User: What chemical problem does this site on the Fido domain-containing protein from a Flavobacteriales bacterium pose?

The target: MIGLEEALGIHREVVSATGGSQGVRDMGGLEAALARPYATFGGEDLYPDAIGKAAAILESIVKNHPFVDGNKRTGYLLMRLVLRTYDMDVRERDDAEYDLVIQVATGQLDADGVRSWLEPRVKPVPSR

The starting minibinder: DYIEFRFNLDIVIFSYRFKGRKFKSKKEKKKFKKKLKKFRKKVIEEGFDKETLEEIEDVLEELN

The predicted pose of the binder on its target:
Amino acid sequence: MIGLEEALGIHREVVSATGGSQGVRDMGGLEAALARPYATFGGEDLYPDAIGKAAAILESIVKNHPFVDGNKRTGYLLMRLVLRTYDMDVRERDDAEYDLVIQVATGQLDADGVRSWLEPRVKPVPSR
Amino acid sequence: DYIEFRFNLDIVIFSYRFKGRKFKSKKEKKKFKKKLKKFRKKVIEEGFDKETLEEIEDVLEELN
């Protein structure tokens, strides 16, 4: 599970690396987005697998806009961090990553669409 | 360790690519180059793999 301090750390590095305003606009929205992957309904996980969890966090961060700036970049990196807690990651290092995030931000893709994008692109990685 | 180092480097490189490989000012570009040079130094000091070093140097070359 990704903690609040980890998410704040990633956001700090995103803004530090390429500019933008620091700060959290909506702490409750951030905490809700971090919790969403682990939500249950009727005693069952809404997102039972790694890819579903990663898709949920990307959608929540990008749409909830909990940070003042860097929500798109941070959301994508948090999605990757969720996958890494399951020893997986996205191998794609091109414009497809940008296009994914823009499609989520414009409402063209929801969490199910993100799952479909991830499935052919996610690979196991060593935990070390 | 290498795994944490790699993810931190990815934050920096992904952010650069996502912003269209552009900066708002010469000052921000200089800060970014300085940060990349710190990553390069760490790769050399720790003896991380040649592919990681080449990736950093490729990005630095783009900034010239």

Expert: The site is mostly helical and mixes hydrophobic side chains with charged ones, so a binder has to cover greasy surface without leaving buried charges unpaired. All structures and changes in binding here are predictions, not measurements.

User: What does the swap S15→N do in the binder's first helix?

Expert: It is computed to be strongly unfavorable. Serine rests against the target's T18, while the mutant has no reliable pose. The larger amide may not fit there.

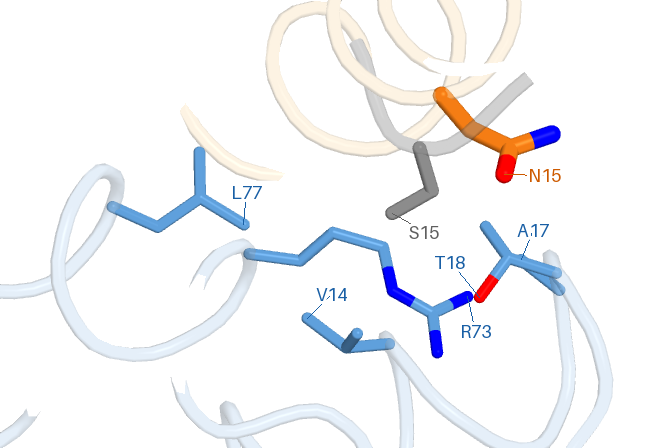
S15→N near target V14, A17, T18, R73 and L77, with the old side chain gray, the new one orange and target residues blue. Dashes in these pictures mark polar contacts in a single prediction; the text goes by what most predictions agree on, which may be fewer bonds.

User: And I11→H + K35→E?

Expert: This mutant ranks far lower and cannot be placed with confidence. Binder I11 packs against target I10, E13, V14 and L77, and binder K35 pairs with that same E13. A polar ring among hydrophobic residues or an acid facing an acid could be responsible.

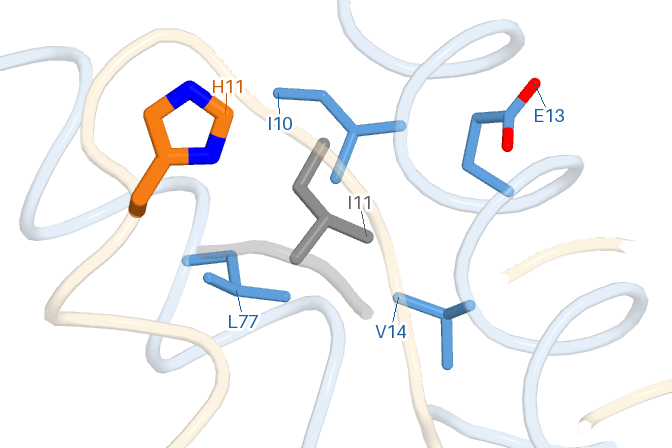
I11→H, overlaid on the earlier pose, with target I10, E13, V14 and L77.

User: What about V12→Y + K42→R?

Expert: The predicted effect is positive, and this becomes the baseline. Valine only grazes the target's A17, whereas tyrosine packs against it and hydrogen-bonds to target E13. Neither residue at binder position 42 keeps a steady contact, so tyrosine is the likelier contributor, though it is not tested alone.

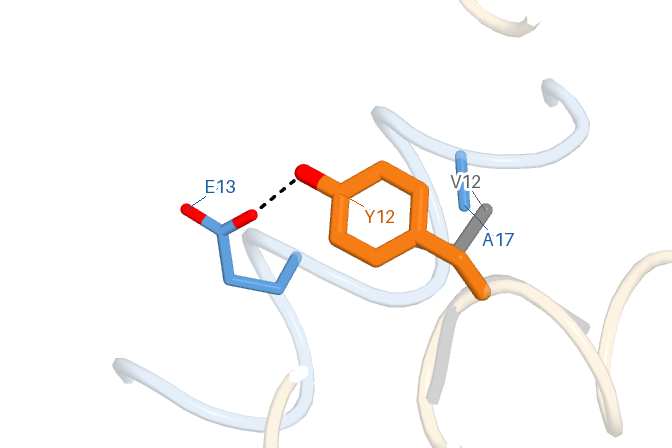
V12→Y with target E13 and A17.

User: F7→L + Y12→V?

Expert: The calculation heavily disfavors it, and no dependable pose emerges. The mutant gives up the tyrosine's hydrogen bond and shrinks binder F7, which lies against target I10, L77, R80 and L81. Either loss may matter.

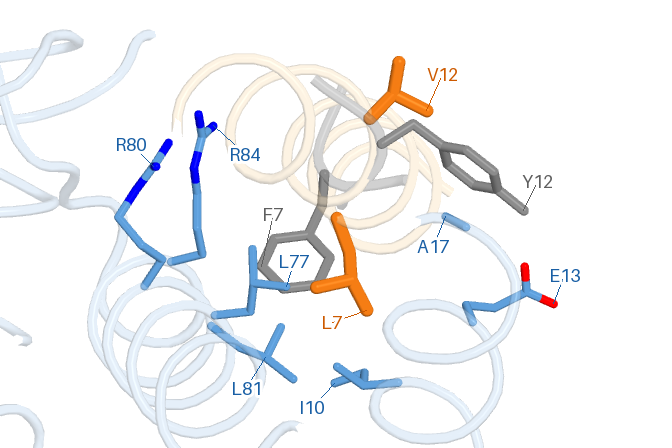
F7→L + Y12→V with target I10, E13, A17, L77, R80, L81 and R84.

User: How does F7→Y + I11→V fare?

Expert: It ranks lower. Tyrosine keeps target I10, L77 and L81 but loses R80, while the shorter valine keeps target E13 and V14 but loses I10 and L77. Binder R6 also sits near the like-charged target R93. Thinner packing is a plausible cause.

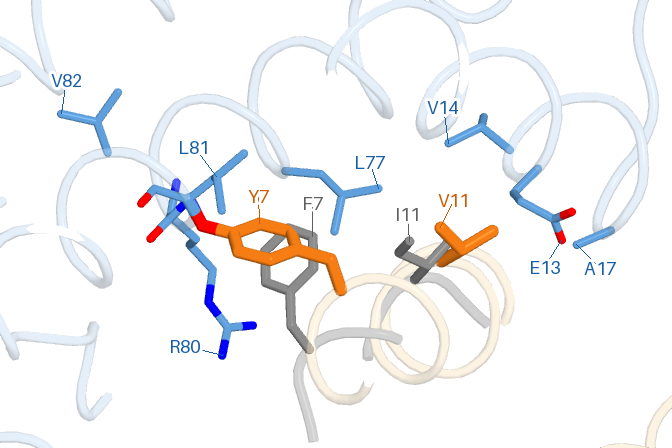
F7→Y + I11→V with target E13, V14, A17, L77, R80, L81 and V82.

User: I3→P + R40→K?

Expert: The pair is predicted to boost binding and is carried forward. Isoleucine packs against target R84; proline only brushes R84 and P126, but binder F7 now reaches R84. Binder position 40 has no lasting contact either way. Proline is often tolerated at a helix start, though these contacts do not clearly explain the gain.

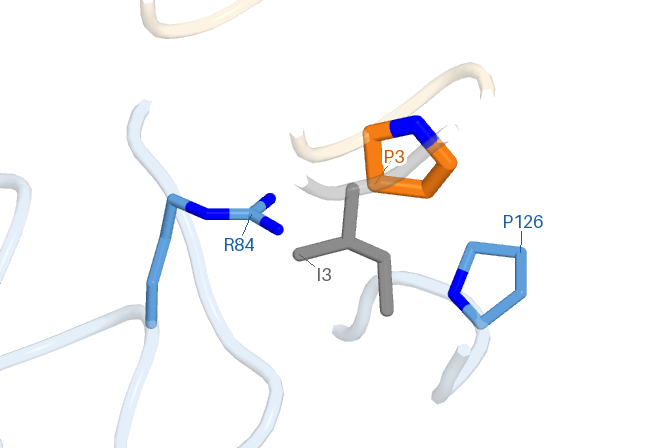
I3→P with target R84 and P126.

User: What happens with N8→L?

Expert: The calculation favors it, so leucine joins the baseline. Asparagine makes no steady contact, while leucine packs against target E13, as binder Y12 now does too. Covering the glutamate's hydrocarbon stem may help, as may leucine's preference for helices.

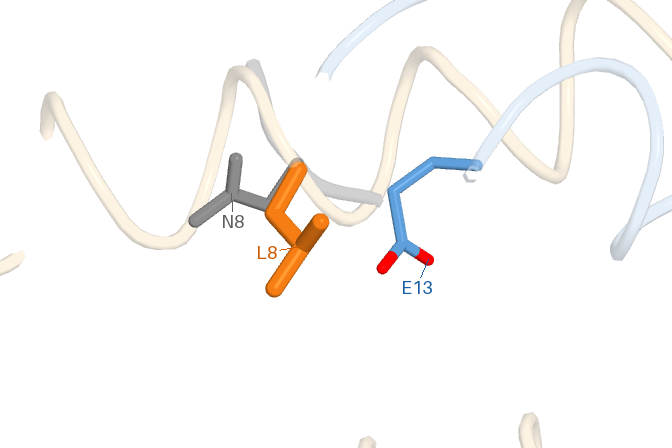
N8→L with target E13.

User: And S15→N on this baseline?

Expert: The predicted effect is again sharply negative. Serine still sits against target T18, and the mutant again lacks a trustworthy pose, suggesting that the intervening swaps make no room for asparagine.

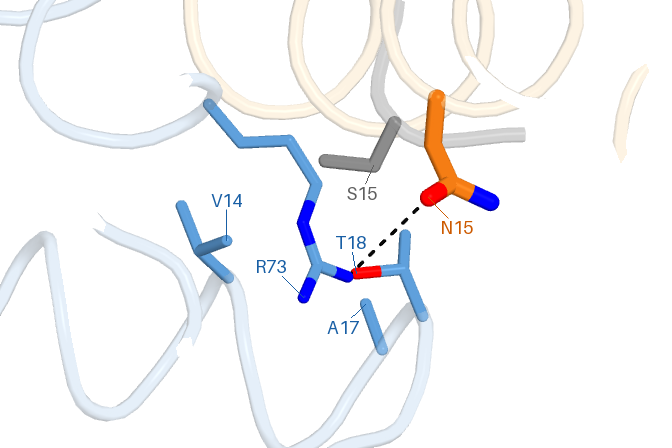
S15→N with target V14, A17, T18 and R73.

User: F18→V + E28→R?

Expert: It ranks much lower. Binder F18 spans target K72, R73, Y98 and V101, but valine reaches only R73 and Y98. At binder position 28, glutamate skims target T18 and G19, and arginine packs against G19. Elsewhere, binder R21 pairs with target D95, but binder D10 nears the like-charged target D89 and binder F7 loses target R80. Losing the ring may be the main cost, though it is not isolated.

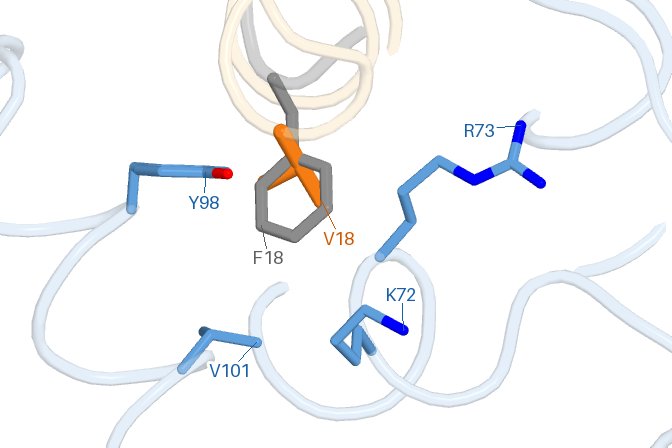
F18→V with target K72, R73, Y98 and V101.

User: What about D10→N + F18→Y?

Expert: It is predicted to diminish binding greatly, leaving the pose uncertain. Asparagine lacks the charge behind binder D10's salt bridge to target R80, and tyrosine adds a hydroxyl where phenylalanine already packs. Their effects cannot be separated.

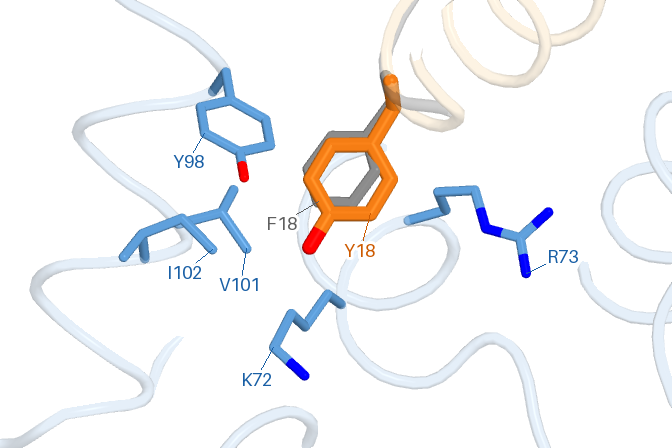
F18→Y, overlaid on the earlier pose, with target K72, R73, Y98, V101 and I102.

User: Y2→M + R17→D?

Expert: This is strongly disfavored by the calculation, with no convincing placement. Binder Y2 only grazes target R128, and binder R17 target D94, so the contacts explain little. Aspartate might repel D94 or weaken the binder's helix.

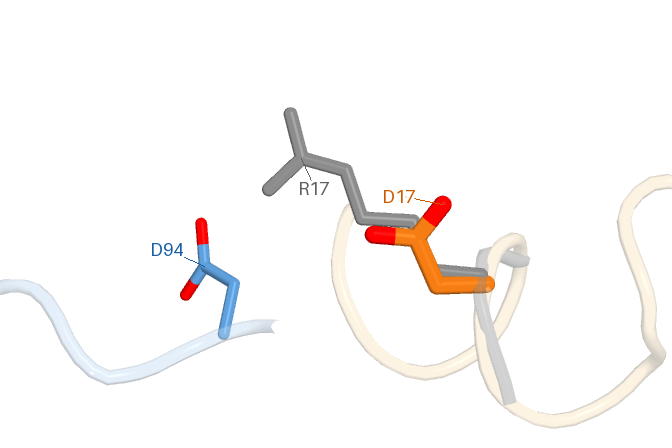
R17→D, overlaid on the earlier pose, with target D94.

User: How about I11→L + R17→H?

Expert: The mutant ranks far lower, without a reliable pose. Leucine is as hydrophobic as isoleucine but branches differently, which may spoil the fit against target I10, E13, V14 and L77. Histidine also removes most of the positive charge near target D94.

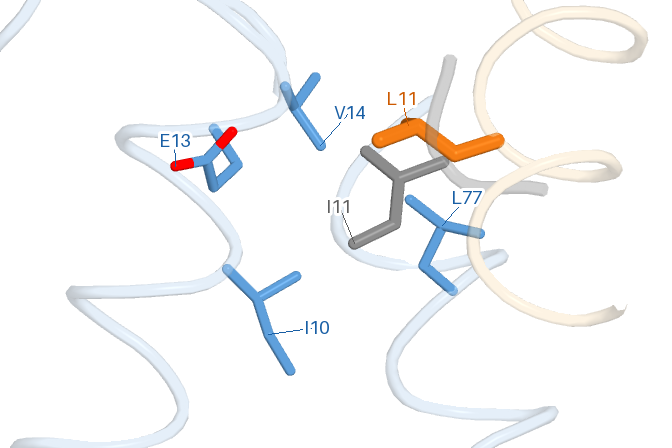
I11→L with target I10, E13, V14 and L77.

User: F7→L + F18→L?

Expert: It is computed to be very unfavorable, and its position on the target is unresolved. Both rings lie against hydrophobic residues and arginine stems, around target L81 and Y98 respectively. Leucine probably cannot cover as much of that surface.

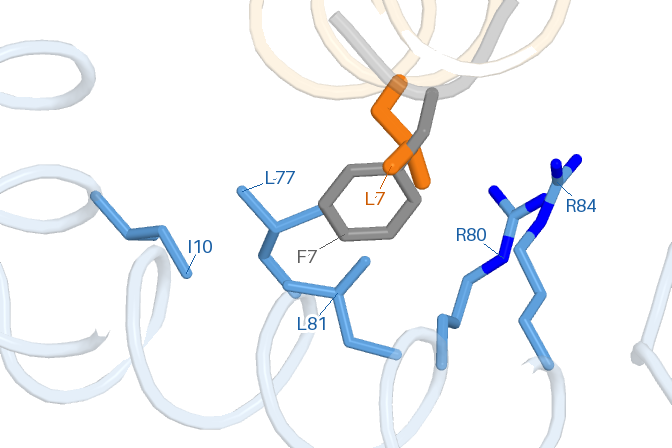
F7→L with target I10, L77, R80, L81 and R84.

User: What does F14→Q do?

Expert: Its predicted effect is strongly negative. Phenylalanine packs against target R73, Y76, L77 and E97. Glutamine keeps Y76 and hydrogen-bonds to target R80 and E97, but loses R73 and L77. The new bonds apparently cannot make up for the ring's packing.

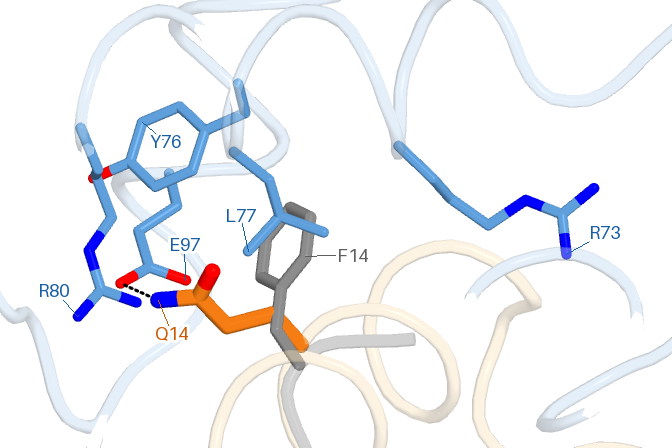
F14→Q with target R73, Y76, L77, R80 and E97.

User: And E28→I, in the binder's second helix?

Expert: It ranks higher and becomes the baseline. Where glutamate only skims target T18 and G19, isoleucine packs against both. Binder K24 gains a backbone hydrogen bond to that threonine and contact with the glycine. Binder P3, L8 and S15 lose some packing, but a nonpolar cover seems to suit this helix end.

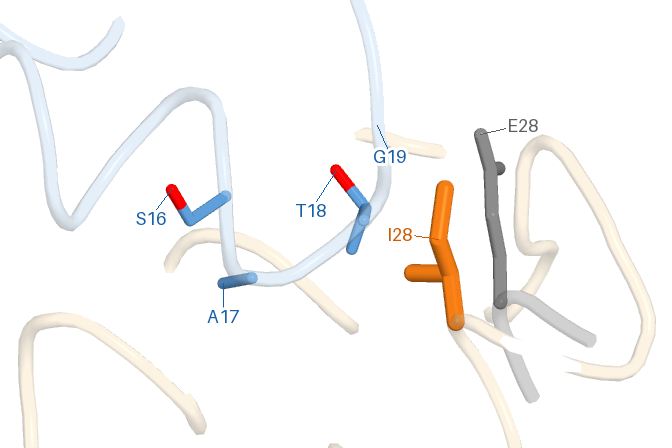
E28→I with target S16, A17, T18 and G19.

User: D10→Q + R17→P?

Expert: The calculation strongly disfavors it and finds no secure pose. Binder D10 now forms salt bridges with target R80 and R93, which neutral glutamine cannot do. Binder R17 has only a glancing contact with target R93, but proline could disrupt the helix.

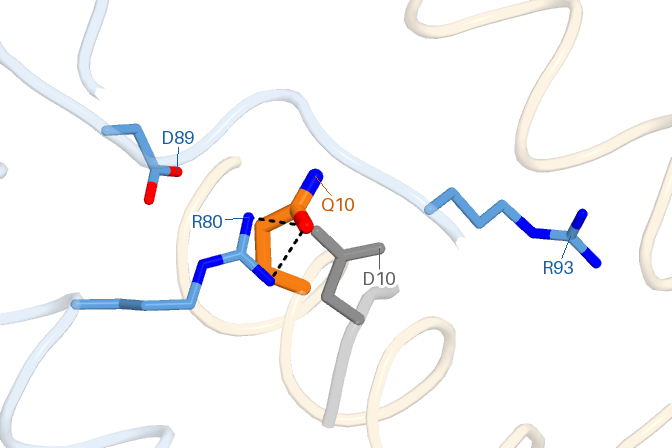
D10→Q with target R80, D89 and R93.

User: S15→Q?

Expert: It is predicted to diminish binding substantially. Serine now lightly touches target V14, A17, T18 and R73. Glutamine packs against V14, A17 and R73 and hydrogen-bonds to the arginine. However, binder K24 loses its backbone bond, and binder I28 and F32 lose target G19 and A17 respectively. Extra bulk seems to wedge this region apart, consistent with asparagine's results.

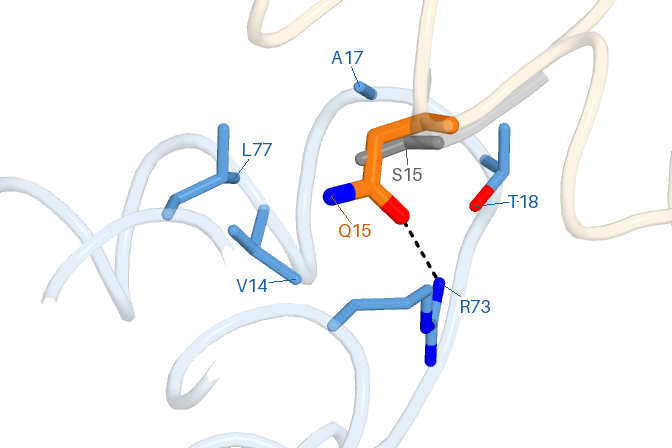
S15→Q with target V14, A17, T18, R73 and L77.

User: D10→H + R17→F?

Expert: It ranks much lower, with no credible pose. Histidine cannot replace aspartate's salt bridges to target R80 and R93, and phenylalanine replaces an arginine that hardly contacts the target. The lost acid is a plausible cause, but it never changes alone.

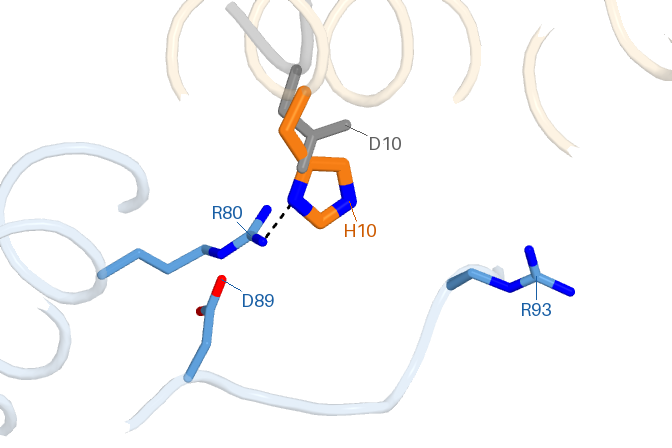
D10→H with target R80, D89 and R93.

User: Which design comes out best overall?

Expert: The one carrying I3→P + N8→L + V12→Y + E28→I + R40→K + K42→R. It ranks far higher than the start, and its interface is predicted with confidence.

Its sequence: DYPEFRFLLDIYIFSYRFKGRKFKSKKIKKKFKKKLKKFKKRVIEEGFDKETLEEIEDVLEELN

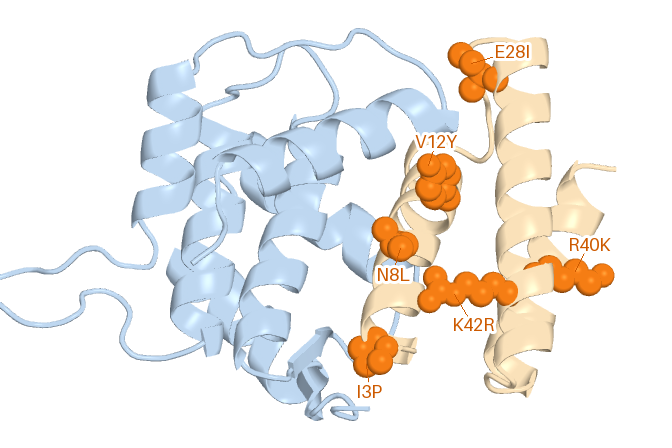
The final complex, with the target pale blue, the binder pale orange and side chains that differ from the start as orange spheres.

User: So what does this target want from a binder?

Expert: The predictions favor a hydrophobic helix face built from binder F7, I11, F14 and F18, covering target I10, V14, Y76, L77, L81, Y98 and V101 and nearby arginine stems. They also favor an acid at binder position 10 for target R80 and R93, and a small serine at 15. Around that core, they favor binder Y12 hydrogen-bonding to target E13, leucine at binder position 8, and isoleucine at 28 against target T18 and G19.

They disfavor larger amides at binder position 15 and trading the ring at 14 for hydrogen bonds. Changes to binder F7, D10, I11, R17 or F18 also look best avoided, even conservative ones, although that evidence comes entirely from paired swaps.